# Reading a Nanobody Interface on Acyl Carrier Protein, One Replacement at a Time

The target is an acyl carrier protein from Bacillota, a member of the small protein family that carries growing fatty acid chains between enzymes. The binder is a nanobody of 122 residues. Every structure described here is modelled, and every binding outcome is a prediction drawn from those models; nothing has been measured.

## The starting complex

Residues are numbered sequentially along each chain as shown.

Target sequence: MNFEEKIISIIKNNTEGKNKDVTISTDIRKDLGIDSFDSLMVITALEDEFSIYIPDTDFEGINTVSDIIRLLLEKYPDLGEKSYD

Starting nanobody: DVQLVESGGGSVQAGGSLRLSCAASGRTFRIRIMAWFRQAPGKEREFVVAIGLRRGLTSYADSVKGRFTISVDNAKDTVYLQMNSLKPEDTAVYYCAAAELPYSSPREGMYWGLGTQVTVSS

In silico complex, binder last:
């Protein structure tokens, strides 16, 4: 799968979102209703999957899945060049 | 596969402190998150705090921020909860929880301890 699909998969598997349509336009706060524990789960899953570091301050202003993708590719552009299982 | 054993619960007066421990055993290699939840009589189980084991990223419920501190000893597969400035509202059974990724929810993919009682008298 591509990078976008992998991000969506991680979000679905680490929140209550697995029974919902999750797309790049999904608002993680309003549409998925994630709390602080869900946020920690998602951040931890992203860091573990990609072997990266995501500072807490980087999540300021993030609303959608596409915001997460943009944030990650800004700091780690090579992630967009890979295929994922 | 994973067993969690809490300890350190007890009774204290308001303003006091307690330190809870949770020892993990079994197939702990895949555990990525450890957390504390609590349940007071007649209420739903609620999130207290969690820590990511890779780099120690923490998340606290607003009701405990500044009073509770989570820490981990990776060499012992043990997580601690330091509870200071305790209030009667903190009275609950405290449950240790652990998550392997990619489990998506505390109820569906987490291991749970049996809980330890914390009682705070006014």
């Amino acid at each position: 799968m591509n990078f976008e699909e992998k991000i969506i998969s991680i979000i679905k598997n680490n929140t209550e979102g697995k029974n919902k349509d999750v797309t790049i336009s999904t608002d993680i706060r309003k549409d998925l209703g994630i709390d602080s524990f869900d946020s920690l789960m998602v951040i931890t899953a992203l860091e573990d999957e990609f072997s990266i570091y995501i500072p807490d301050t980087d999540f300021e202003g993030i609303n959608t899945v596409s915001d997460i993708i943009r944030l990650l590719l800004e700091k780690y552009p090579d992630l967009g060049e890979k295929s994922y299982d | 596969d994973v067993q969690l054993v809490e300890s350190g619960g007890g009774s204290v007066q308001a303003g006091g402190s307690l330190r809870l421990s949770c020892a993990a055993s079994g197939r702990t290699f895949r555990i990525r998150i450890m957390a504390w939840f609590r349940q007071a009589p007649g209420k739903e189980r609620e999130f207290v705090v969690a820590i990511g084991l890779r780099r120690g990223l923490t998340s606290y419920a607003d009701s405990v921020k500044g009073r509770f501190t989570i820490s981990v000893d990776n060499a012992k597969d043990t997580v601690y909860l330091q509870m200071n400035s305790l209030k009667p509202e903190d009275t609950a059974v405290y449950y240790c929880a652990a998550a392997e990724l990619p489990y998506s929810s505390p109820r569906e993919g987490m291991y749970w301890g049996l809980g330890t009682q914390v009682t705070v008298s006014s």

The starting nanobody lays all three of its loops on the target. In CDR1, Arg32 forms a salt bridge with target Asp48, and Ile33 rests on target Met41 and Thr44. In CDR2, Arg54 and Arg55 both pair with target Glu47, while Leu57 sits against target Leu40, Ile43 and Asp56. Ser59 hydrogen-bonds to target Ser36. In CDR3, Leu101 covers target Thr44 and Ala45, and Glu108 pairs with target Lys18. Target Phe37 is surrounded by several binder residues: Phe37, Phe47, Ala50, Pro106 and Met110.

This design is the first reference. Each mutant is built on the current reference and compared with it, and replaces it only if predicted to bind better.

## The CDR3 tip and the CDR2 strand

The first mutant carries one replacement, Y103G, in CDR3. It should bind the target about as well as the reference, according to the prediction. Tyr103 only grazes target Asn13, Asn14 and Met41, and Gly103 makes no lasting contact, so little seems to be lost. Elsewhere, binder Arg55 gains a salt bridge with target Asp56. The reference is unchanged.

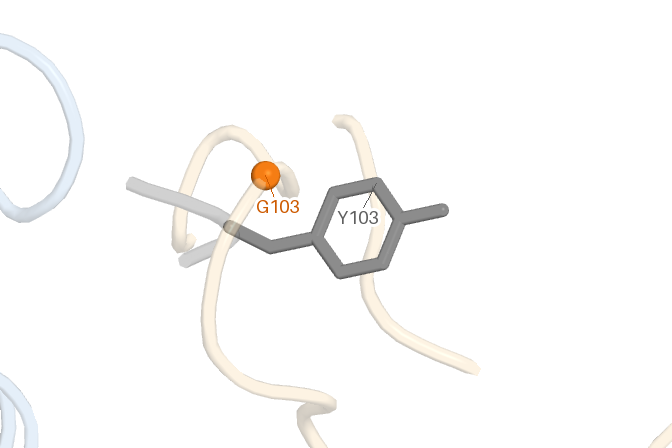
Close-up of Y103G, with the old side chain gray, the new one orange and target residues blue; no target residue is close enough to be drawn. Dashes in these pictures mark polar contacts in a single prediction; the text follows the consensus of the predictions, so the two can differ.

The next mutant combines I51V in CDR2 with S105K in CDR3. Its predicted affinity is about matched to the reference. Residue 51 brushes target Leu40 both as isoleucine and as valine, a slightly smaller side chain of the same greasy kind. Ser105 touches nothing firmly, and Lys105 only skims target Asn13. Neither replacement changes much at the interface, and the reference stays.

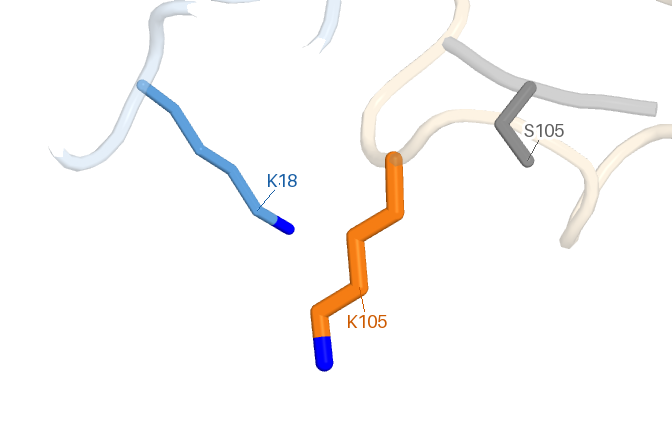
Close-up of S105K, with target Lys18.

S59E, also in CDR2, comes alone. For this mutant, the predicted strength of binding holds about level. Ser59 hydrogen-bonds to target Ser36, including its backbone, and touches Ser36 and Leu40. Glu59 keeps the touching surfaces but loses the hydrogen bonds. Binder Arg55 gains a salt bridge with target Asp56, which may make up for that loss. The reference is still the starting design.

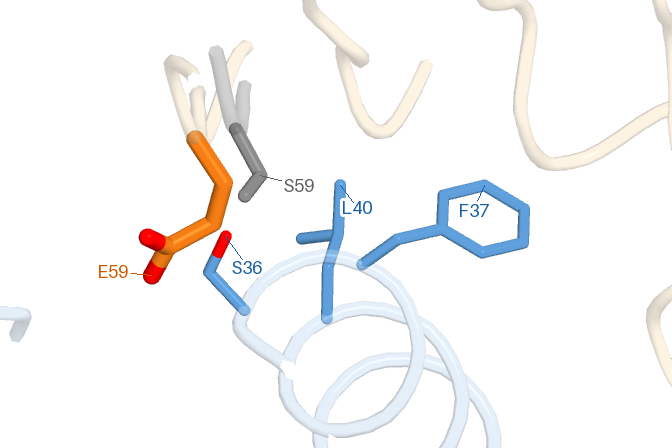
Close-up of S59E, with target Ser36, Phe37 and Leu40.

## Positions 57 and 106

Here L57R in CDR2 is paired with P106Y in CDR3. Together they are a predicted gain for binding. Arg57 keeps Leu57's contact with target Leu40 and Ile43, and adds salt bridges with target Glu47 and Asp56 and a hydrogen bond to the backbone of Ile54. Pro106 rests on target Phe37; Tyr106 instead reaches target Asn14, Thr15, Glu16 and Asp38, with a hydrogen bond to Asp38 and a backbone-to-backbone one with Asn13. A positive charge beside target acids plausibly helps, but the pair cannot be separated. Both replacements carry forward into the new reference.

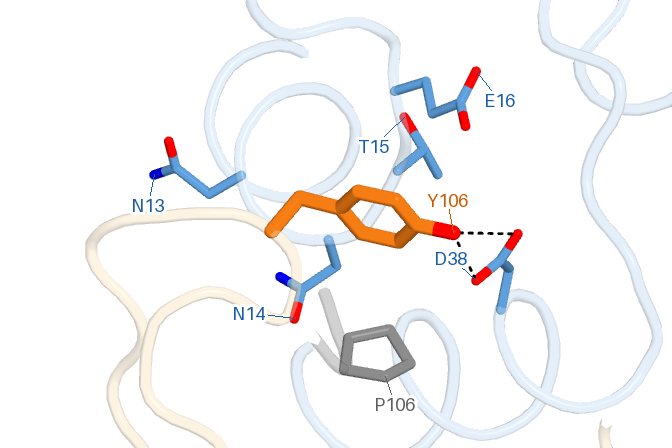
Close-up of P106Y, with target Asn13, Asn14, Thr15, Glu16 and Asp38.

The same two positions change again in R57Y plus Y106H. This combination seems to hurt badly, in the prediction. Tyr57 still lies against target Leu40, Ile43 and Asp56, but the salt bridges and the hydrogen bond to Ile54 are gone. His106 keeps only the hydrogen bond to target Asp38. Binder Phe37 also comes away from target Phe37. The loss of positive charge at 57 may contribute, though either replacement could be at fault. The reference keeps Arg57 and Tyr106.

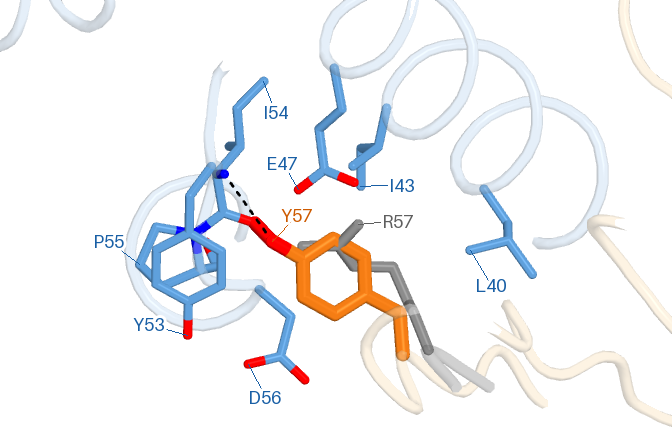
Close-up of R57Y, with target Leu40, Ile43, Glu47, Tyr53, Ile54, Pro55 and Asp56.

## Arg107 and the tip of CDR2

S104N and R107G are neighbours in CDR3. The mutant is expected to bind less tightly than the reference. Ser104 and Asn104 both make only glancing contact, with target Asn13 and Lys18 respectively. Arg107, by contrast, forms salt bridges with target Asp35 and Asp38 and lies against target Phe37, while Gly107 holds nothing. Losing that charge pairing is a likely factor, although Arg55 and Ser59 also lose contacts. The reference stays.

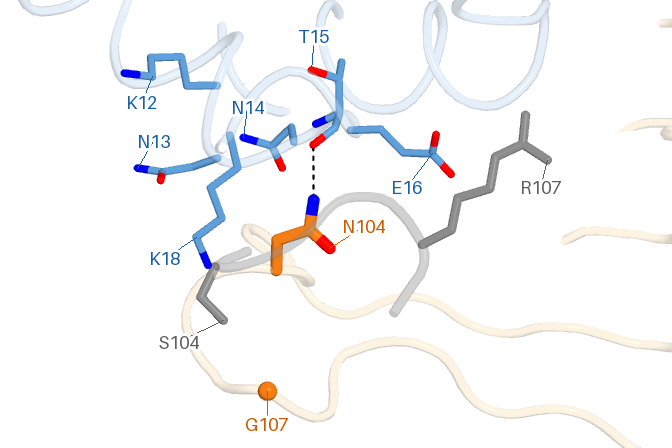
Close-up of S104N and R107G, with target Lys12, Asn13, Asn14, Thr15, Glu16 and Lys18.

R55W in CDR2 joins R107F in CDR3. Predicted affinity is about the same as the reference's. Trp55 gives up the salt bridge with target Glu47 but lies against Glu47 and Tyr53, and keeps the hydrogen bond to the backbone of Ile52. Phe107 loses the salt bridges with target Asp35 and Asp38 and just skims Lys18. Perhaps the broad tryptophan offsets that loss, but the contacts do not settle it. Nothing is carried forward.

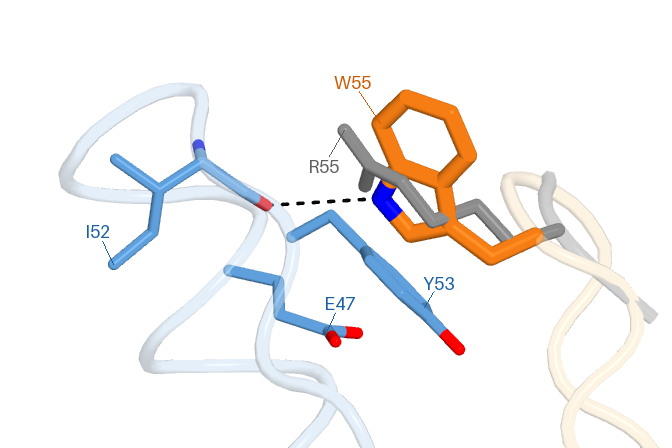
Close-up of R55W, with target Glu47, Ile52 and Tyr53.

## The CDR1 floor and its CDR3 neighbours

I33F in CDR1 is tried with Y106N in CDR3. The predicted strength of binding shrinks greatly. Phe33 touches the same target residues as Ile33: Leu40, Met41 and Thr44. Asn106 drops every contact Tyr106 makes, and binder Ala99 and Leu101 lose touch with target Met41 and Asp48. The short asparagine probably cannot replace what tyrosine reaches, but a poor fit of the bulkier Phe33 is not excluded. The reference is unchanged.

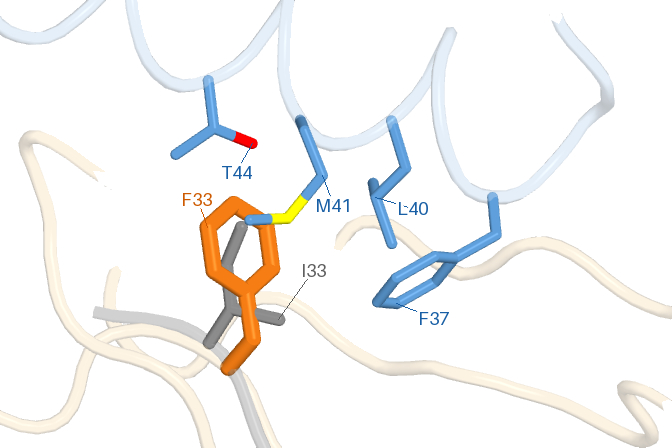
Close-up of I33F, with target Phe37, Leu40, Met41 and Thr44.

L101T and Y106H, both in CDR3, make up another mutant. The pair is predicted to be roughly neutral for binding. Thr101 stays against target Thr44 and Ala45 but leaves Asp48. His106 preserves all of Tyr106's contacts and adds a hydrogen bond to target Glu16. With most contacts kept, an even result is unsurprising. The reference retains Leu101 and Tyr106.

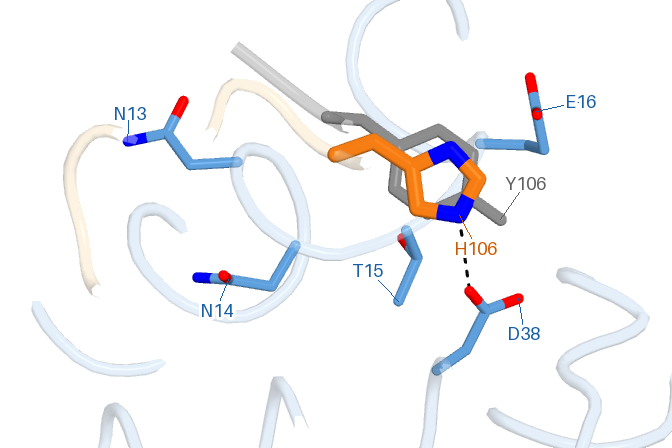
Close-up of Y106H, with target Asn13, Asn14, Thr15, Glu16 and Asp38.

## The tip of CDR2

R55K is a single replacement in CDR2. In the prediction, it seems to do next to nothing. Arg55 pairs with target Glu47, hydrogen-bonds to the backbone of Ile52 and rests on Tyr53; Lys55 keeps only Tyr53. Binder Ala35 gains contact with target Phe37. The contacts alone do not explain why losing two polar links costs so little. The reference stays.

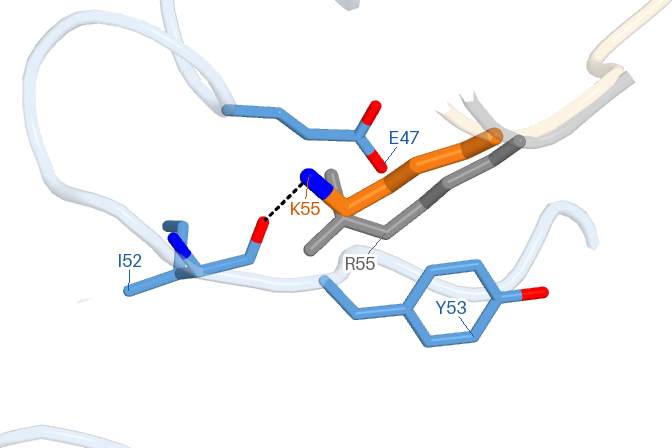
Close-up of R55K, with target Glu47, Ile52 and Tyr53.

R55Y changes the same residue, again alone. This mutant should bind the target more tightly than the reference, by prediction. Tyr55 loses the salt bridge but spreads over target Glu47, Ile52 and Tyr53, and keeps the hydrogen bond to the backbone of Ile52. An aromatic ring that can also hydrogen-bond seems to suit this mixed patch. The gain comes even though binder Phe47 and Ala99 lose contacts with target Ser36 and Met41. Tyr55 joins the reference.

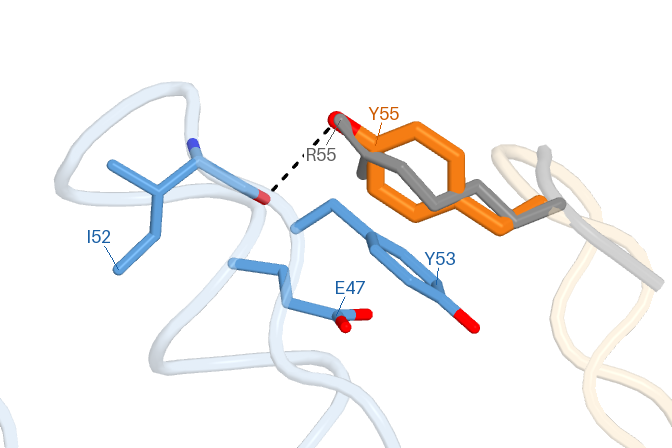
Close-up of R55Y, with target Glu47, Ile52 and Tyr53.

A35M in CDR1 is combined with R54Y in CDR2. Predicted affinity is strongly decreased relative to the reference. Met35 touches target Phe37 more firmly than Ala35 does. Arg54, in the reference, forms a salt bridge with target Asp48, whereas Tyr54 makes no lasting contact. Binder Tyr106 loses its backbone link to target Asn13, and Met110 leaves target Phe37. Position 54 losing its hold may matter, but the larger Met35 could equally disturb the fit. The reference is kept.

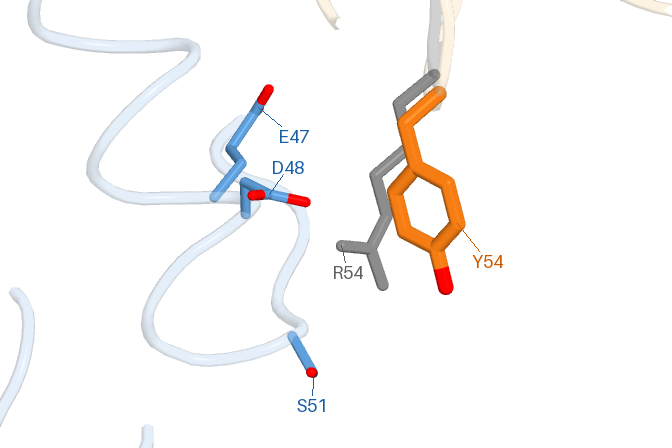
Close-up of R54Y, with target Glu47, Asp48 and Ser51.

## Where CDR3 meets CDR1 and CDR2

Y103S and S104Y sit side by side in CDR3. For this mutant, the predicted strength of binding grows. Tyr103 makes no firm contact in the reference, while Ser103 hydrogen-bonds to the backbone of target Asn13. Residue 104 only grazes Asn13, before and after. Binder Ala99 regains target Met41, and Arg54 now touches Ser51. The new hydrogen bond may help, though the two replacements are not separated. Both enter the reference.

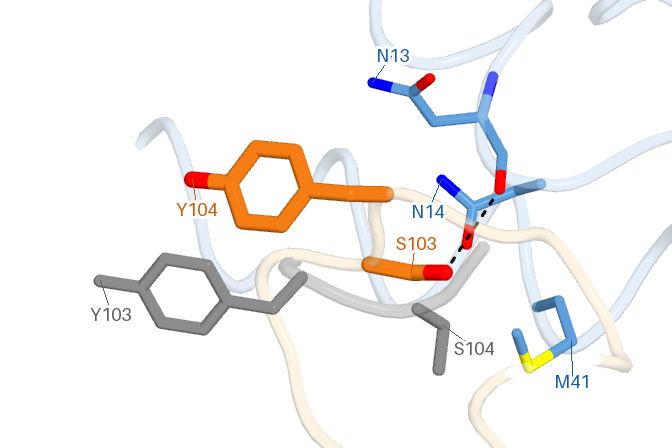
Close-up of Y103S and S104Y, with target Asn13, Asn14 and Met41.

R54G in CDR2 and Y106K in CDR3 come together. They amount to a large predicted loss for binding. Gly54 abandons target Asp48 and Ser51. Lys106 gains a salt bridge with target Asp35 but gives up everything Tyr106 holds, from Asn13 to Asp38. New contacts from Pro102, Ser103 and Tyr104 do not rescue the mutant, and Arg32, Ala99 and Leu101 lose some of theirs. One new charge pair seems a poor exchange for so much lost contact. The reference stands.

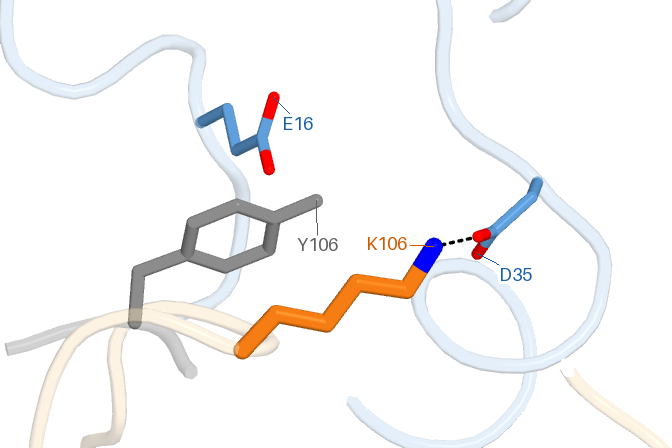
Close-up of Y106K, with target Glu16 and Asp35.

I33V in CDR1 is paired with R54L in CDR2. The change seems to help, as modelled. Val33 touches target Met41 and Thr44 as Ile33 does, and reaches Leu40 too. Leu54 gives up the salt bridge with Asp48 but lies against Glu47 and Asp48. Tyr104 now settles on target Asn14 and Met41, and Ser105 hydrogen-bonds to Lys18, while Ser103 loses its hydrogen bond and Tyr106 leaves Asp38. The wider contact of Tyr104 may contribute; the share of each replacement is unknown. Both are carried forward.

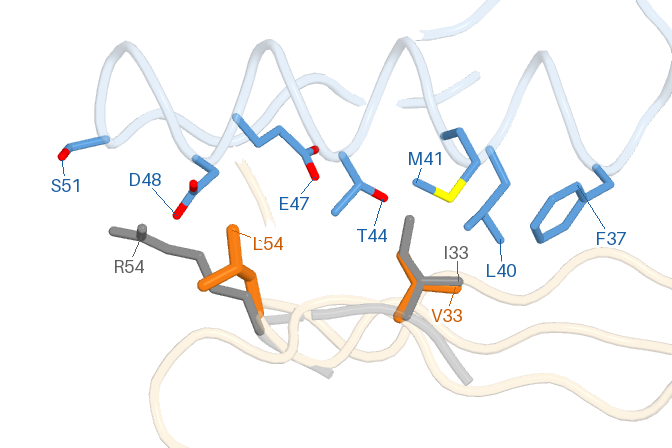
Close-up of I33V and R54L, with target Phe37, Leu40, Met41, Thr44, Glu47, Asp48 and Ser51.

S59Y in CDR2 is joined by L101G in CDR3. The mutant is predicted to bind far less tightly than the reference. Tyr59 touches target Ser36, Ser39 and Leu40 but loses Ser59's hydrogen bond to the backbone of Ser36. Gly101 surrenders Leu101's contact with target Thr44 and Ala45 and only grazes Asp48. Removing a greasy side chain there is a plausible cause, but the bulk of Tyr59 may share it. The reference is unchanged.

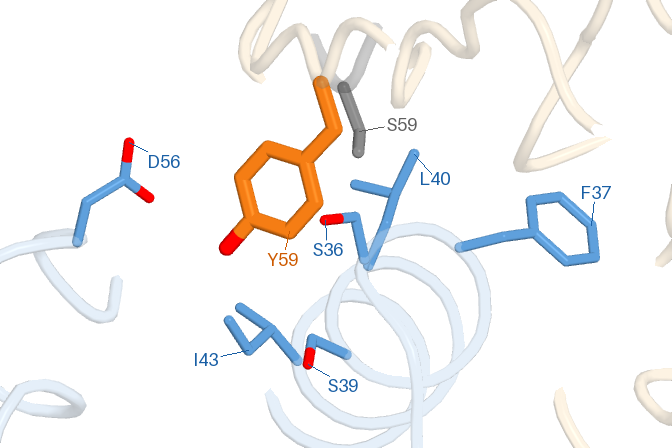
Close-up of S59Y, with target Ser36, Phe37, Ser39, Leu40, Ile43 and Asp56.

## The final complex

The best design is therefore the reference that gained I33V and R54L. It also carries L57R, P106Y, R55Y, Y103S and S104Y, and is predicted to bind far more tightly than the starting nanobody.

Final nanobody: DVQLVESGGGSVQAGGSLRLSCAASGRTFRIRVMAWFRQAPGKEREFVVAIGLLYGRTSYADSVKGRFTISVDNAKDTVYLQMNSLKPEDTAVYYCAAAELPSYSYREGMYWGLGTQVTVSS

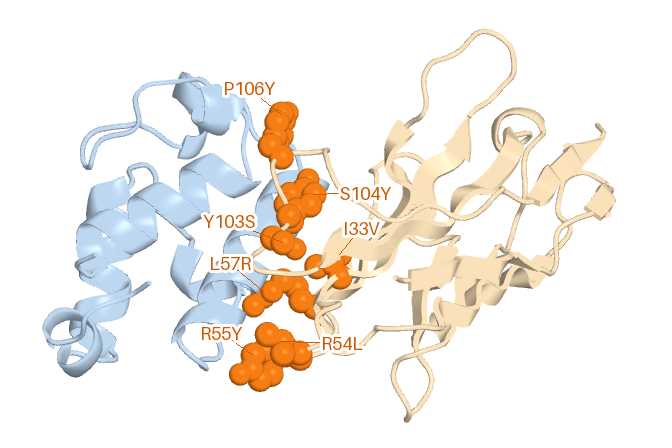
The whole final complex, with the target pale blue, the binder pale orange and the side chains that differ from the start as orange spheres.

## What this target wants from a binder

The target offers a greasy strip, from Phe37 through Leu40, Met41 and Thr44, edged by acids. The predictions favor a binder that covers the strip and meets the acids where they cluster.

At position 57, they favor arginine, long enough to lie on Leu40 and Ile43 while pairing with Glu47 and Asp56. Arginine at 107 pairs with Asp35 and Asp38 and looks worth keeping, though phenylalanine is tolerated beside Trp55. Charge is not needed everywhere: at 55, tyrosine is the clearest single gain, while lysine alone makes little difference. At 54, leucine is accepted where glycine and tyrosine, which lose contact, appear in poor mutants.

Position 106 favors tyrosine, which reaches across Asn14, Thr15 and Glu16. Histidine can stand in when it keeps those contacts, while asparagine and lysine appear only in much weaker mutants. At 33, valine does well and phenylalanine is suspect; at 101, a side chain that covers Thr44 and Ala45 is preferable to glycine. Serine at 59 is a safe choice, glutamate is tolerated and tyrosine is doubtful. Serine at 103 with tyrosine at 104 is favored as a pair.

What to avoid, then, is emptying a contact position or trading broad contact for a lone charge. Many of these lessons come from paired replacements, so they remain leads to test one at a time.